Biochemist: The target is shikimate kinase from Bacteroidota: MASGKSWLGRNLARELGLDFYDLDAMVEEKTGKTISAIFDEEGEEKFREKEREALHSTAELDNCVIATGGGTPCFYDNMQWMNTQGITLFIDAPVELLVKRLLGNEKRPLVKGMDEQQLTRFIEEKLAERLPFYNQSHLCLQPDGHSDRHLEVLVDYLGRFI

The starting nanobody, numbered sequentially, is: QVQLQESGGGLVQAGGSLRLSCKASGILSSFNIVTWYRQAPGKERELVALILSNGRTRTVDSVKGRFTISRDNVQNTVYLEMNNLKPEDTAVYYCNANIRNILNEYWGQGTQVTVSS

Modelled complex:
């Protein structure tokens, strides 16, 4: 749950005086189950339905930052829907950084048992599948190193719109 | 390189109208957000209006109902229609645009708008 996106979104919301919501946390709260449990017990299709419902429930929220899952934009009309509801931002992290983060997170089932080369190929393939959706966002930020610098850039830029 | 050029500023009496233009040297449809800002003497630069690539717009409350932002992707131009101008609208108006990455931000040189009472 505490991915780089959630940390960045939470801190961005704090600096801008906005509420913060994590879509995965919203799904878990509504169902009483972890994301893993939903996948194992009900399958991905049911998770994506619950995810879409949670996403749509955010339409009544104002003055907030919403962190979505990496797969969220790729299902249904979610990306188009989000583009009608607010400003969408894609954090376009280098593959090397993603590999480094995942190698340090042994609790992610999809990457368990992969070496660095296998993980790199997995991330590259997943990203290639998803980029056509991510590239529909209004904005992107290509990180060049440190999370704190990225936060400063985002606060400075997005703060103009508050 | 990409350049933004504002035009249409000038001196106008209170209650009058002006149309500002922001012409881009590249393809305007490549800009995800185009924004008009203004800066009055001795004040900080402030947002006035923005337009997204999908056509959605936002105008700040102080000019809502008087200012309208629009874009023409064929002419690569964003317009700010300013009606019922007031002396407090006197400022240098700047066009700003982004191409995808928020670090790829471009500014125009500014155009002066002066509203006499």
């Amino acid at each position: 749950m505490a991915s780089g996106k959630s940390w960045l979104g939470r801190n961005l919301a704090r600096e801008l005086g906005l509420d913060f919501y994590d879509l995965d946390a919203m799904v878990e709260e509504k169902t009483g189950k972890t994301i893993s449990a939903i996948f194992d017990e009900e399958g991905e299709e049911k998770f994506r339905e619950k995810e879409r419902e949670a996403l749509h429930s955010t339409a009544e929220l104002d003055n907030c930052v919403i962190a979505t899952g990496g797969g969220t934009p790729c299902f249904y009309d979610n990306m188009q829907w989000m583009n009608t509801q607010g400003i969408t931002l894609f954090i376009d992290a280098p593959v090397e950084l993603l590999v480094k983060r995942l190698l340090g997170n042994e609790k992610r089932p999809l990457v368990k048992g992969m070496d660095e080369q296998q993980l790199t190929r997995f991330i590259e393939e997943k990203l290639a599948e998803r980029l056509p959706f991510y590239n529909q966002s209004h904005l992107c930020l290509q990180p060049d190193g440190h999370s704190d610098r990225h936060l400063e850039v985002l606060v400075d830029y997005l703060g103009r719109f508050i | 390189q990409v350049q933004l050029q504002e035009s249409g500023g000038g001196l106008v009496q209170a209650g009058g109208s002006l149309r500002l233009s922001c012409k881009a040297s590249g393809i305007l449809s490549s800009f995800n957000i185009v924004t008009w800002y203004r800066q009055a003497p001795g004040k900080e630069r402030e947002l006035v209006a923005l337009i997204l690539s999908n056509g959605r717009t936002r105008t700040v409350d102080s000019v809502k109902g008087r200012f309208t932002i629009s874009r023409d992707n064929v002419q690569n131009t964003v317009y700010l229609e300013m009606n019922n101008l007031k002396p407090e609208d006197t400022a240098v108006y700047y066009c700003n645009a982004n191409i995808r990455n928020i670090l790829n931000e471009y500014w125009g040189q500014g155009t002066q708008v002066t509203v006499s009472s």

Structural biologist: All the structures and binding outcomes here are computed, not measured.

Biochemist: The first step is Leu50Phe in the binder's CDR2, where leucine rests against target Phe161. Is predicted binding stronger or weaker?

Structural biologist: Stronger, so this becomes the baseline. Phe50 keeps the same partner, and its broader ring may cover that aromatic side chain better, although binder Arg58 loses its hydrogen bond to the Phe161 backbone.

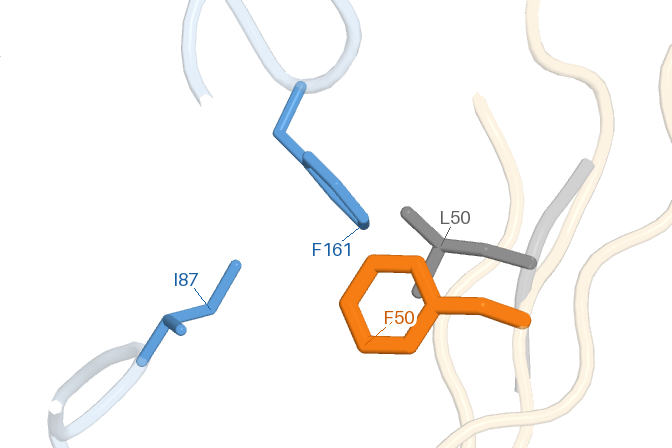
Leu50Phe beside target Ile87 and Phe161, with the old side chain gray, the new one orange and target residues blue. Only one of the repeated predictions is pictured each time, with dashes for its possible hydrogen bonds; the discussion ignores those that don't recur across predictions.

Biochemist: CDR3's Asn96 only grazes target Arg160. Does Asn96Glu damage the interface?

Structural biologist: Yes, predicted binding suffers, so Asn96 stays. Glutamate brushes target Tyr157 and Arg160 without forming a salt bridge. Binder Asn101 gains a hydrogen bond to target Gln142, but binder Asn98 loses its hold on Tyr157, suggesting a disturbed loop.

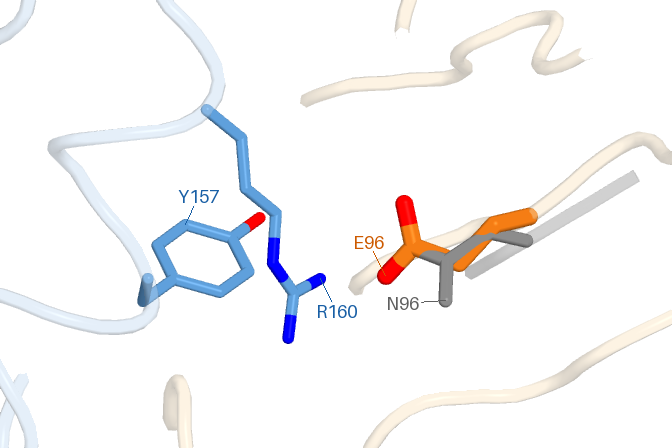
Asn96Glu with target Tyr157 and Arg160.

Biochemist: Estimate whether Asn96Gly, removing that lightly touching side chain, improves, impairs or maintains binding.

Structural biologist: It impairs predicted binding and is dropped. Glycine makes no steady contact, and binder Leu52 loses its packing against target His138. With both replacements worse, asparagine may help shape CDR3.

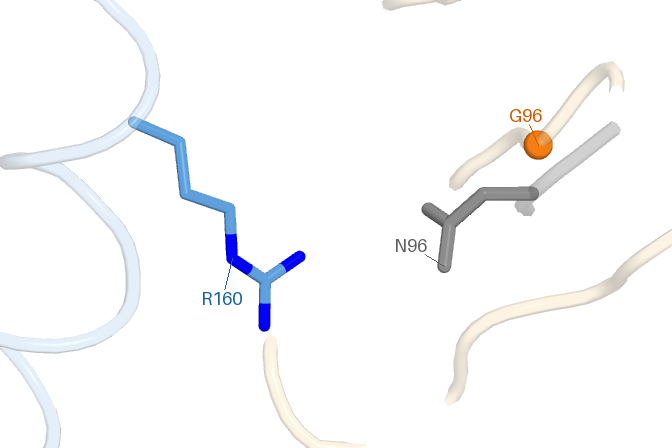
Asn96Gly with target Arg160.

Biochemist: Next come Phe50Leu and Arg56Val in CDR2. Phe50 touches target Phe161, while Arg56 lies against target Thr84 and hydrogen-bonds to its backbone. A better or a worse binder?

Structural biologist: Neither; the prediction is comparable, and the baseline stands. Leu50 still meets Phe161, Val56 has no steady partner, and binder Arg100 adds contacts with target Asn135 and Leu139. The Thr84 bond looks dispensable, though the mutations could offset each other.

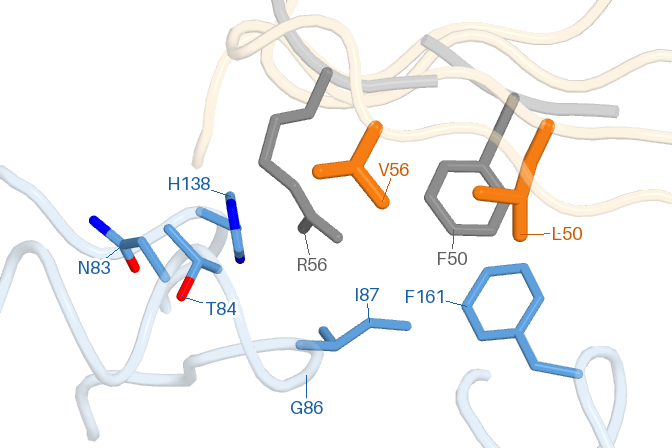
Arg56Val and Phe50Leu with target Thr84, His138 and Phe161.

Biochemist: Now Ile102Leu with Glu105Met, in CDR3. Ile102 nestles among target Leu139, Leu141, Val153, Leu154 and Tyr157, and pairs backbones with Cys140. Glu105 forms a salt bridge with target Arg160. Stronger or weaker?

Structural biologist: Far weaker in the prediction, and both are discarded. The model finds no reliable binding arrangement, so there are no new contacts to interpret. Methionine cannot form the salt bridge, and leucine's different branching may fit poorly; either could be responsible.

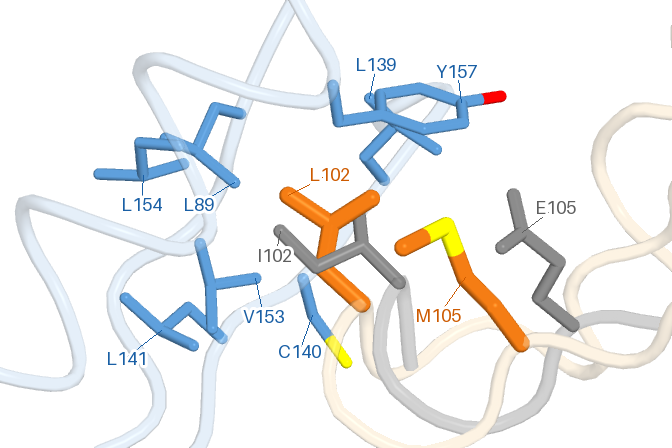
Ile102Leu and Glu105Met with target Leu139, Leu141, Val153 and Tyr157.

Biochemist: Does Arg56Tyr with Ile102Met harm the interface? These replace the residues on target Thr84 and in that hydrophobic patch.

Structural biologist: Yes, binding is expected to suffer, so neither is kept. Tyr56 finds no lasting contact. Met102 retains the backbone bond but no longer reaches target Leu141 or Val153. An unbranched chain may fill the patch less well, though its effect isn't isolated.

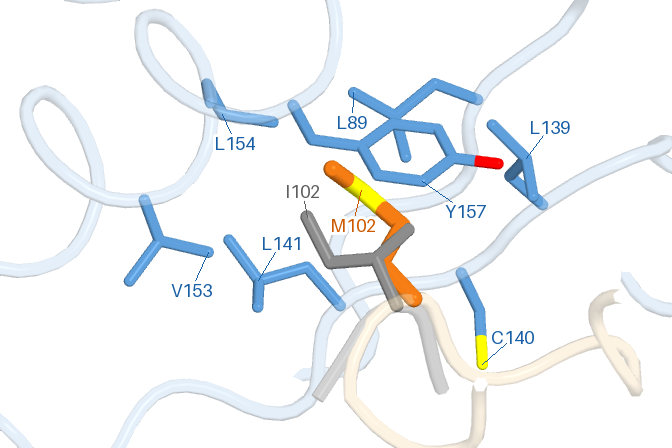
Ile102Met with target Leu139, Leu141, Val153 and Leu154.

Biochemist: What is your estimate for Gly55Asp with Arg56Val? Binder Gly55 has no steady partner, and Arg56 bonds to target Thr84.

Structural biologist: Predicted binding improves, and both join the baseline. Asp55 makes no stable contact and Val56 only skims target Asn83 and Thr84. Binder Asn54, however, gains a hydrogen bond to target His138, while binder Ile33 leaves target Leu139. The pair may work indirectly, by settling the CDR2 turn.

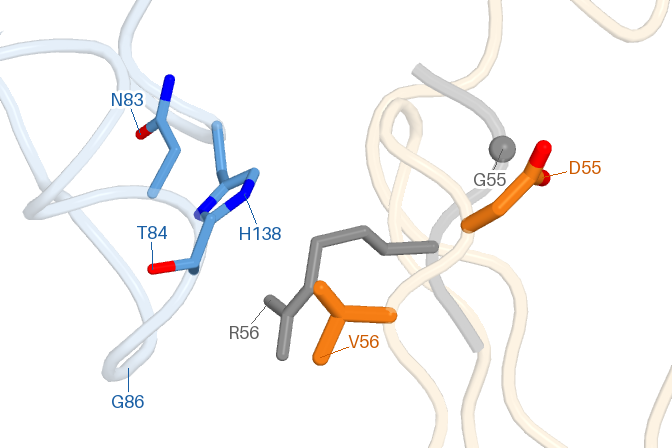
Arg56Val and Gly55Asp with target Asn83, Thr84 and His138.

Biochemist: Leu52Asn changes the CDR2 residue lying against target His138, and Ile102Phe changes the one in the hydrophobic patch. Together, a better or a worse binder?

Structural biologist: Worse by prediction, so the baseline stays. The binder shifts position. Asn52 bonds to the backbone of target Ser137 and His138, but Phe102 keeps only target Val153 and Tyr157, losing the Cys140 backbone bond. Binder Asn32 and Ile33 also lose contacts, while others form. The ring may be too bulky, though Asn52 could share the blame.

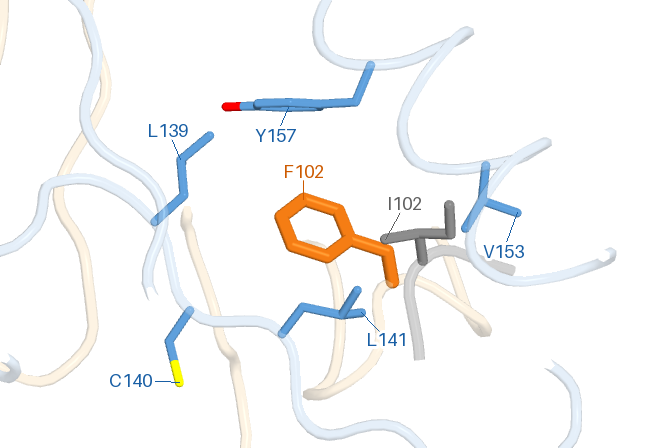
Ile102Phe with target Leu139, Cys140, Val153 and Tyr157, the old binder laid onto the new pose.

Biochemist: CDR3's Asn101 touches target Cys140. With Asn101Arg, is binding stronger or weaker?

Structural biologist: About equal in the model, so it isn't adopted. Arginine keeps Cys140 and hydrogen-bonds to target Gln142, but binder Ile102 and Leu103 both lose target Leu141. The polar gain and hydrophobic loss may cancel.

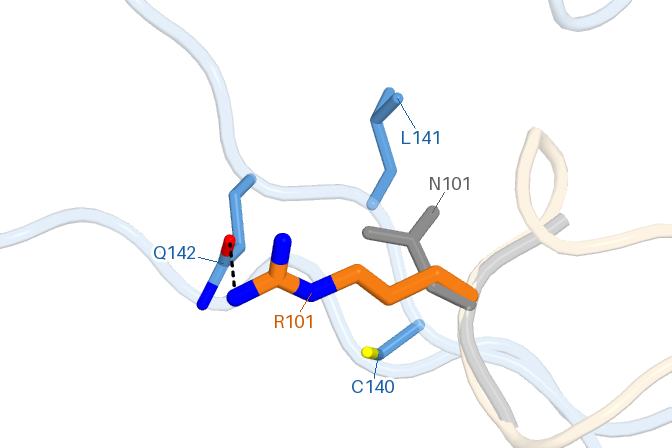
Asn101Arg with target Cys140, Leu141 and Gln142.

Biochemist: Does pairing Asn101Arg with Arg100Gly damage the interface? Binder Arg100 hydrogen-bonds to target Tyr134, Asn135 and Ser137, and pairs backbones with Cys140, which Asn101 also touches.

Structural biologist: No, predicted binding holds, and the baseline is unchanged. Gly100 has no steady contacts, and Arg101 touches only Cys140. Target Tyr157 trades binder Asn98 and Ile102 for Leu103 and Glu105. Since Asn101Arg alone is neutral, Arg100's many bonds seem to add little overall, or the rearrangement compensates.

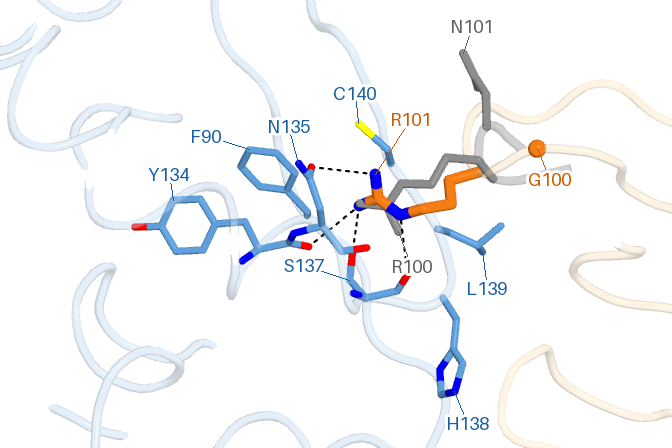
Arg100Gly and Asn101Arg with target Tyr134, Asn135, Ser137 and Cys140.

Biochemist: Estimate the effect of Leu52Gln with Arg100Lys, replacing the leucine on target His138 and that same well-connected arginine.

Structural biologist: They greatly impair predicted binding and are set aside. Lys100 keeps most of arginine's contacts. Gln52 touches and hydrogen-bonds to His138, while binder Asn54 loses its own bond there. Given that position 100 tolerates glycine, I suspect the glutamine.

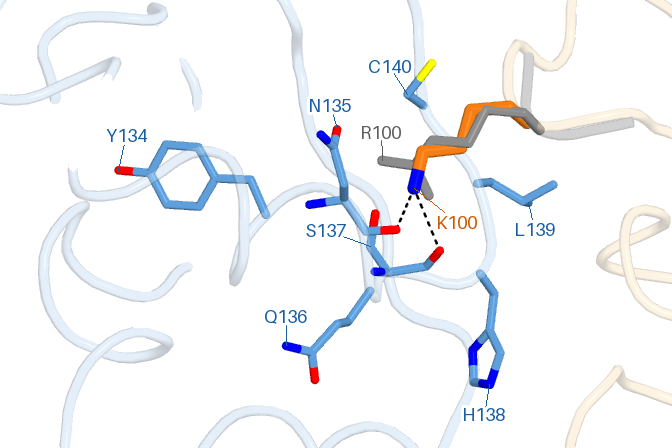
Arg100Lys with target Tyr134, Asn135, Ser137 and Cys140.

Biochemist: CDR3's Leu103 sits on target Leu141 and Val153. Does Leu103Met make a better or a worse binder?

Structural biologist: Neither; it is predicted to be comparable, so leucine stays. Methionine keeps only Val153, which binder Ile102 loses, while binder Ile33 regains target Leu139. Another flexible hydrophobic chain seems to serve about as well.

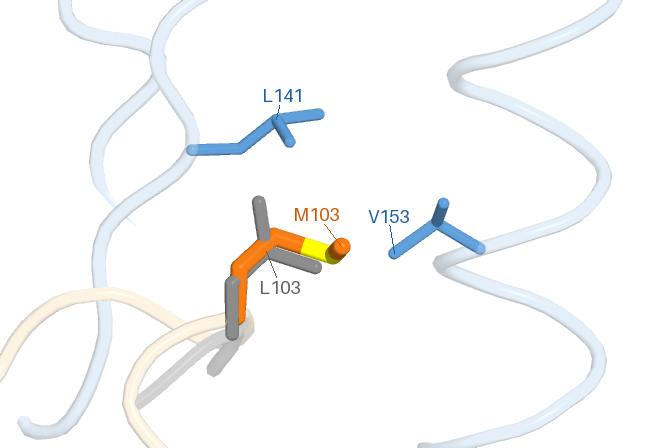
Leu103Met with target Leu141 and Val153.

Biochemist: Consider Arg100Phe with Asn101Met, giving up arginine's bonds around target Asn135 and changing the asparagine on target Cys140. Stronger or weaker?

Structural biologist: Predicted binding is about equal, and neither is retained. Phe100 lies against target Asn135, Ser137, Leu139 and Cys140, preserving the backbone bond, and Met101 touches Cys140 and Gln142. Packing may substitute for polar contacts at these tolerant positions.

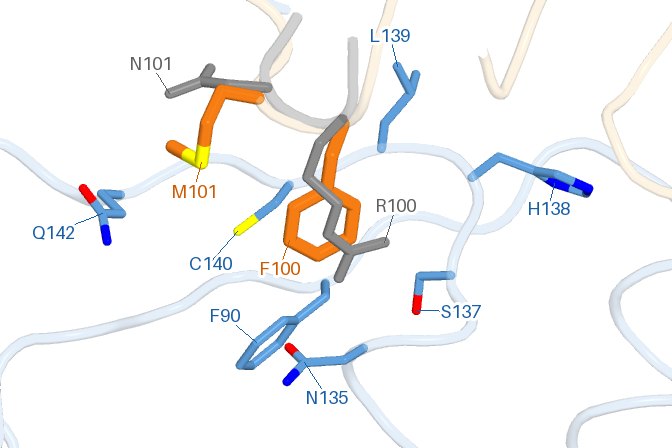
Arg100Phe and Asn101Met with target Asn135, Leu139, Cys140 and Gln142.

Biochemist: In CDR1, Asn32 touches target His138 and hydrogen-bonds to its backbone, while Ile33 touches target Phe161. Does Asn32Leu with Ile33Leu hurt the interface?

Structural biologist: Yes, predicted binding suffers badly, so both are dropped. Leu32 still touches His138 but cannot make the side-chain hydrogen bond. Leu33 adds target Leu139 and Tyr157, while binder Arg100 and Asn101 each lose a contact. Lost polarity or a reshaped CDR1 could explain it; the mutations aren't separated.

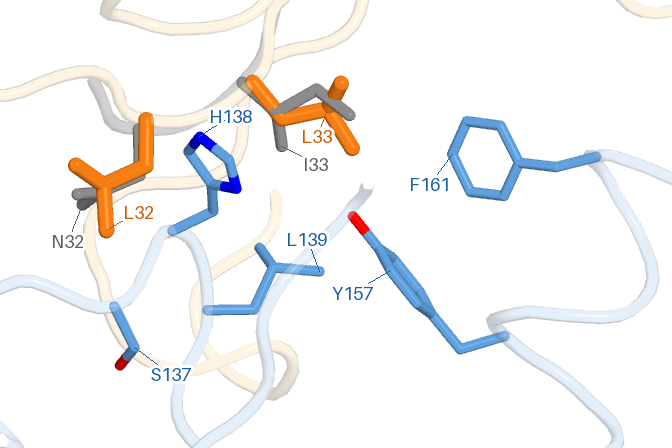
Ile33Leu and Asn32Leu with target His138, Leu139, Tyr157 and Phe161.

Biochemist: Does Leu52Gln alone, replacing the leucine against target His138, improve, impair or maintain binding?

Structural biologist: It sharply impairs predicted binding, so Leu52 remains. Again glutamine bonds to His138 and binder Asn54 stops doing so. This mutation is enough for a large loss without Arg100Lys. Both polar replacements at 52 appear in poorer designs, suggesting that nonpolar packing matters more here than a new hydrogen bond.

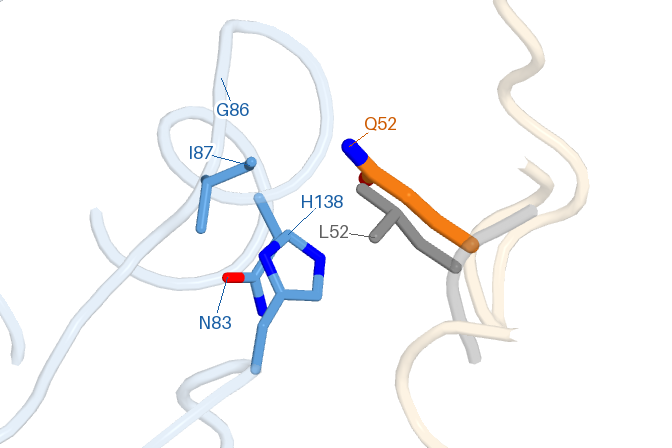
Leu52Gln with target Asn83, Ile87 and His138.

Biochemist: Now Leu28Ile with Leu103Tyr. CDR1's Leu28 has no steady target contact, and Leu103 lies on target Leu141 and Val153. A better or a worse binder?

Structural biologist: Better by prediction, and both are kept. Ile28 still has no partner. Tyr103 preserves leucine's contacts and reaches target His150, adding packing and a hydrogen bond. Binder Ile33 also gains target His138 and Leu139, and framework Leu47 gains target Arg160. Tyrosine's reach is a plausible cause, though Ile28 may contribute indirectly.

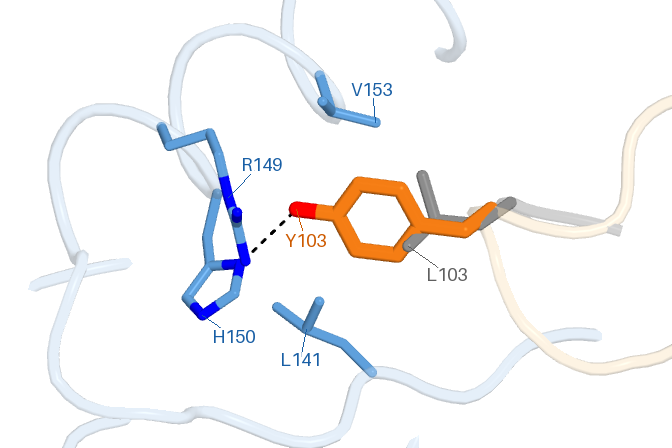
Leu103Tyr with target Leu141, His150 and Val153.

Biochemist: Which design is best overall?

Structural biologist: That one, carrying Leu28Ile, Leu50Phe, Gly55Asp, Arg56Val and Leu103Tyr. It is predicted to bind far better than the starting nanobody, with a confidently modelled interface.

Its sequence is: QVQLQESGGGLVQAGGSLRLSCKASGIISSFNIVTWYRQAPGKERELVAFILSNDVTRTVDSVKGRFTISRDNVQNTVYLEMNNLKPEDTAVYYCNANIRNIYNEYWGQGTQVTVSS

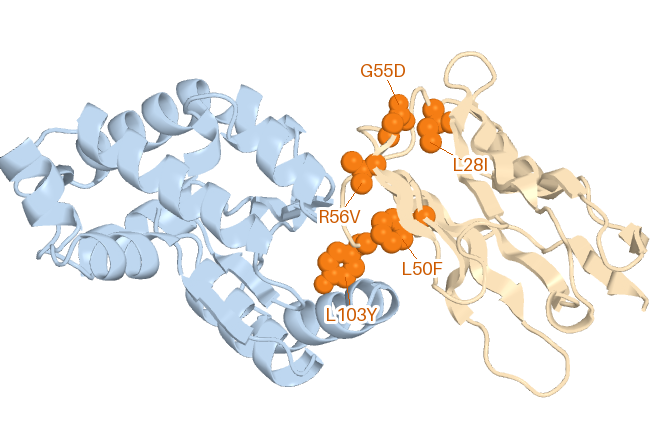
The final complex, with the target pale blue, the binder pale orange and side chains that differ from the start as orange spheres.

Biochemist: What does this target want from a binder?

Structural biologist: The predictions favor a CDR3 that pairs backbones with target Cys140 and fills the hydrophobic patch alongside it. Isoleucine at binder position 102 appears to suit that patch, and tyrosine at 103 extends the contact to target His150. Binder Glu105 supplies a negative charge for target Arg160, which framework Tyr37 and Leu47 also touch.

They also favor hydrophobic cover for target Phe161, from binder Phe50, Ile33 and Leu47. At target His138 they favor nonpolar Leu52, with the hydrogen bond coming from binder Asn54. Asp55 and Val56 help as a pair, despite hardly touching the target. Binder positions 100 and 101 accept quite different side chains.

They argue against glutamine at 52, and against glutamate or glycine in place of Asn96. Replacing Ile102 or Glu105, or putting leucines at 32 and 33, also looks risky, though those mutations appear only in combinations. An added hydrogen bond does not by itself mean better predicted binding, especially when neighbouring contacts are lost.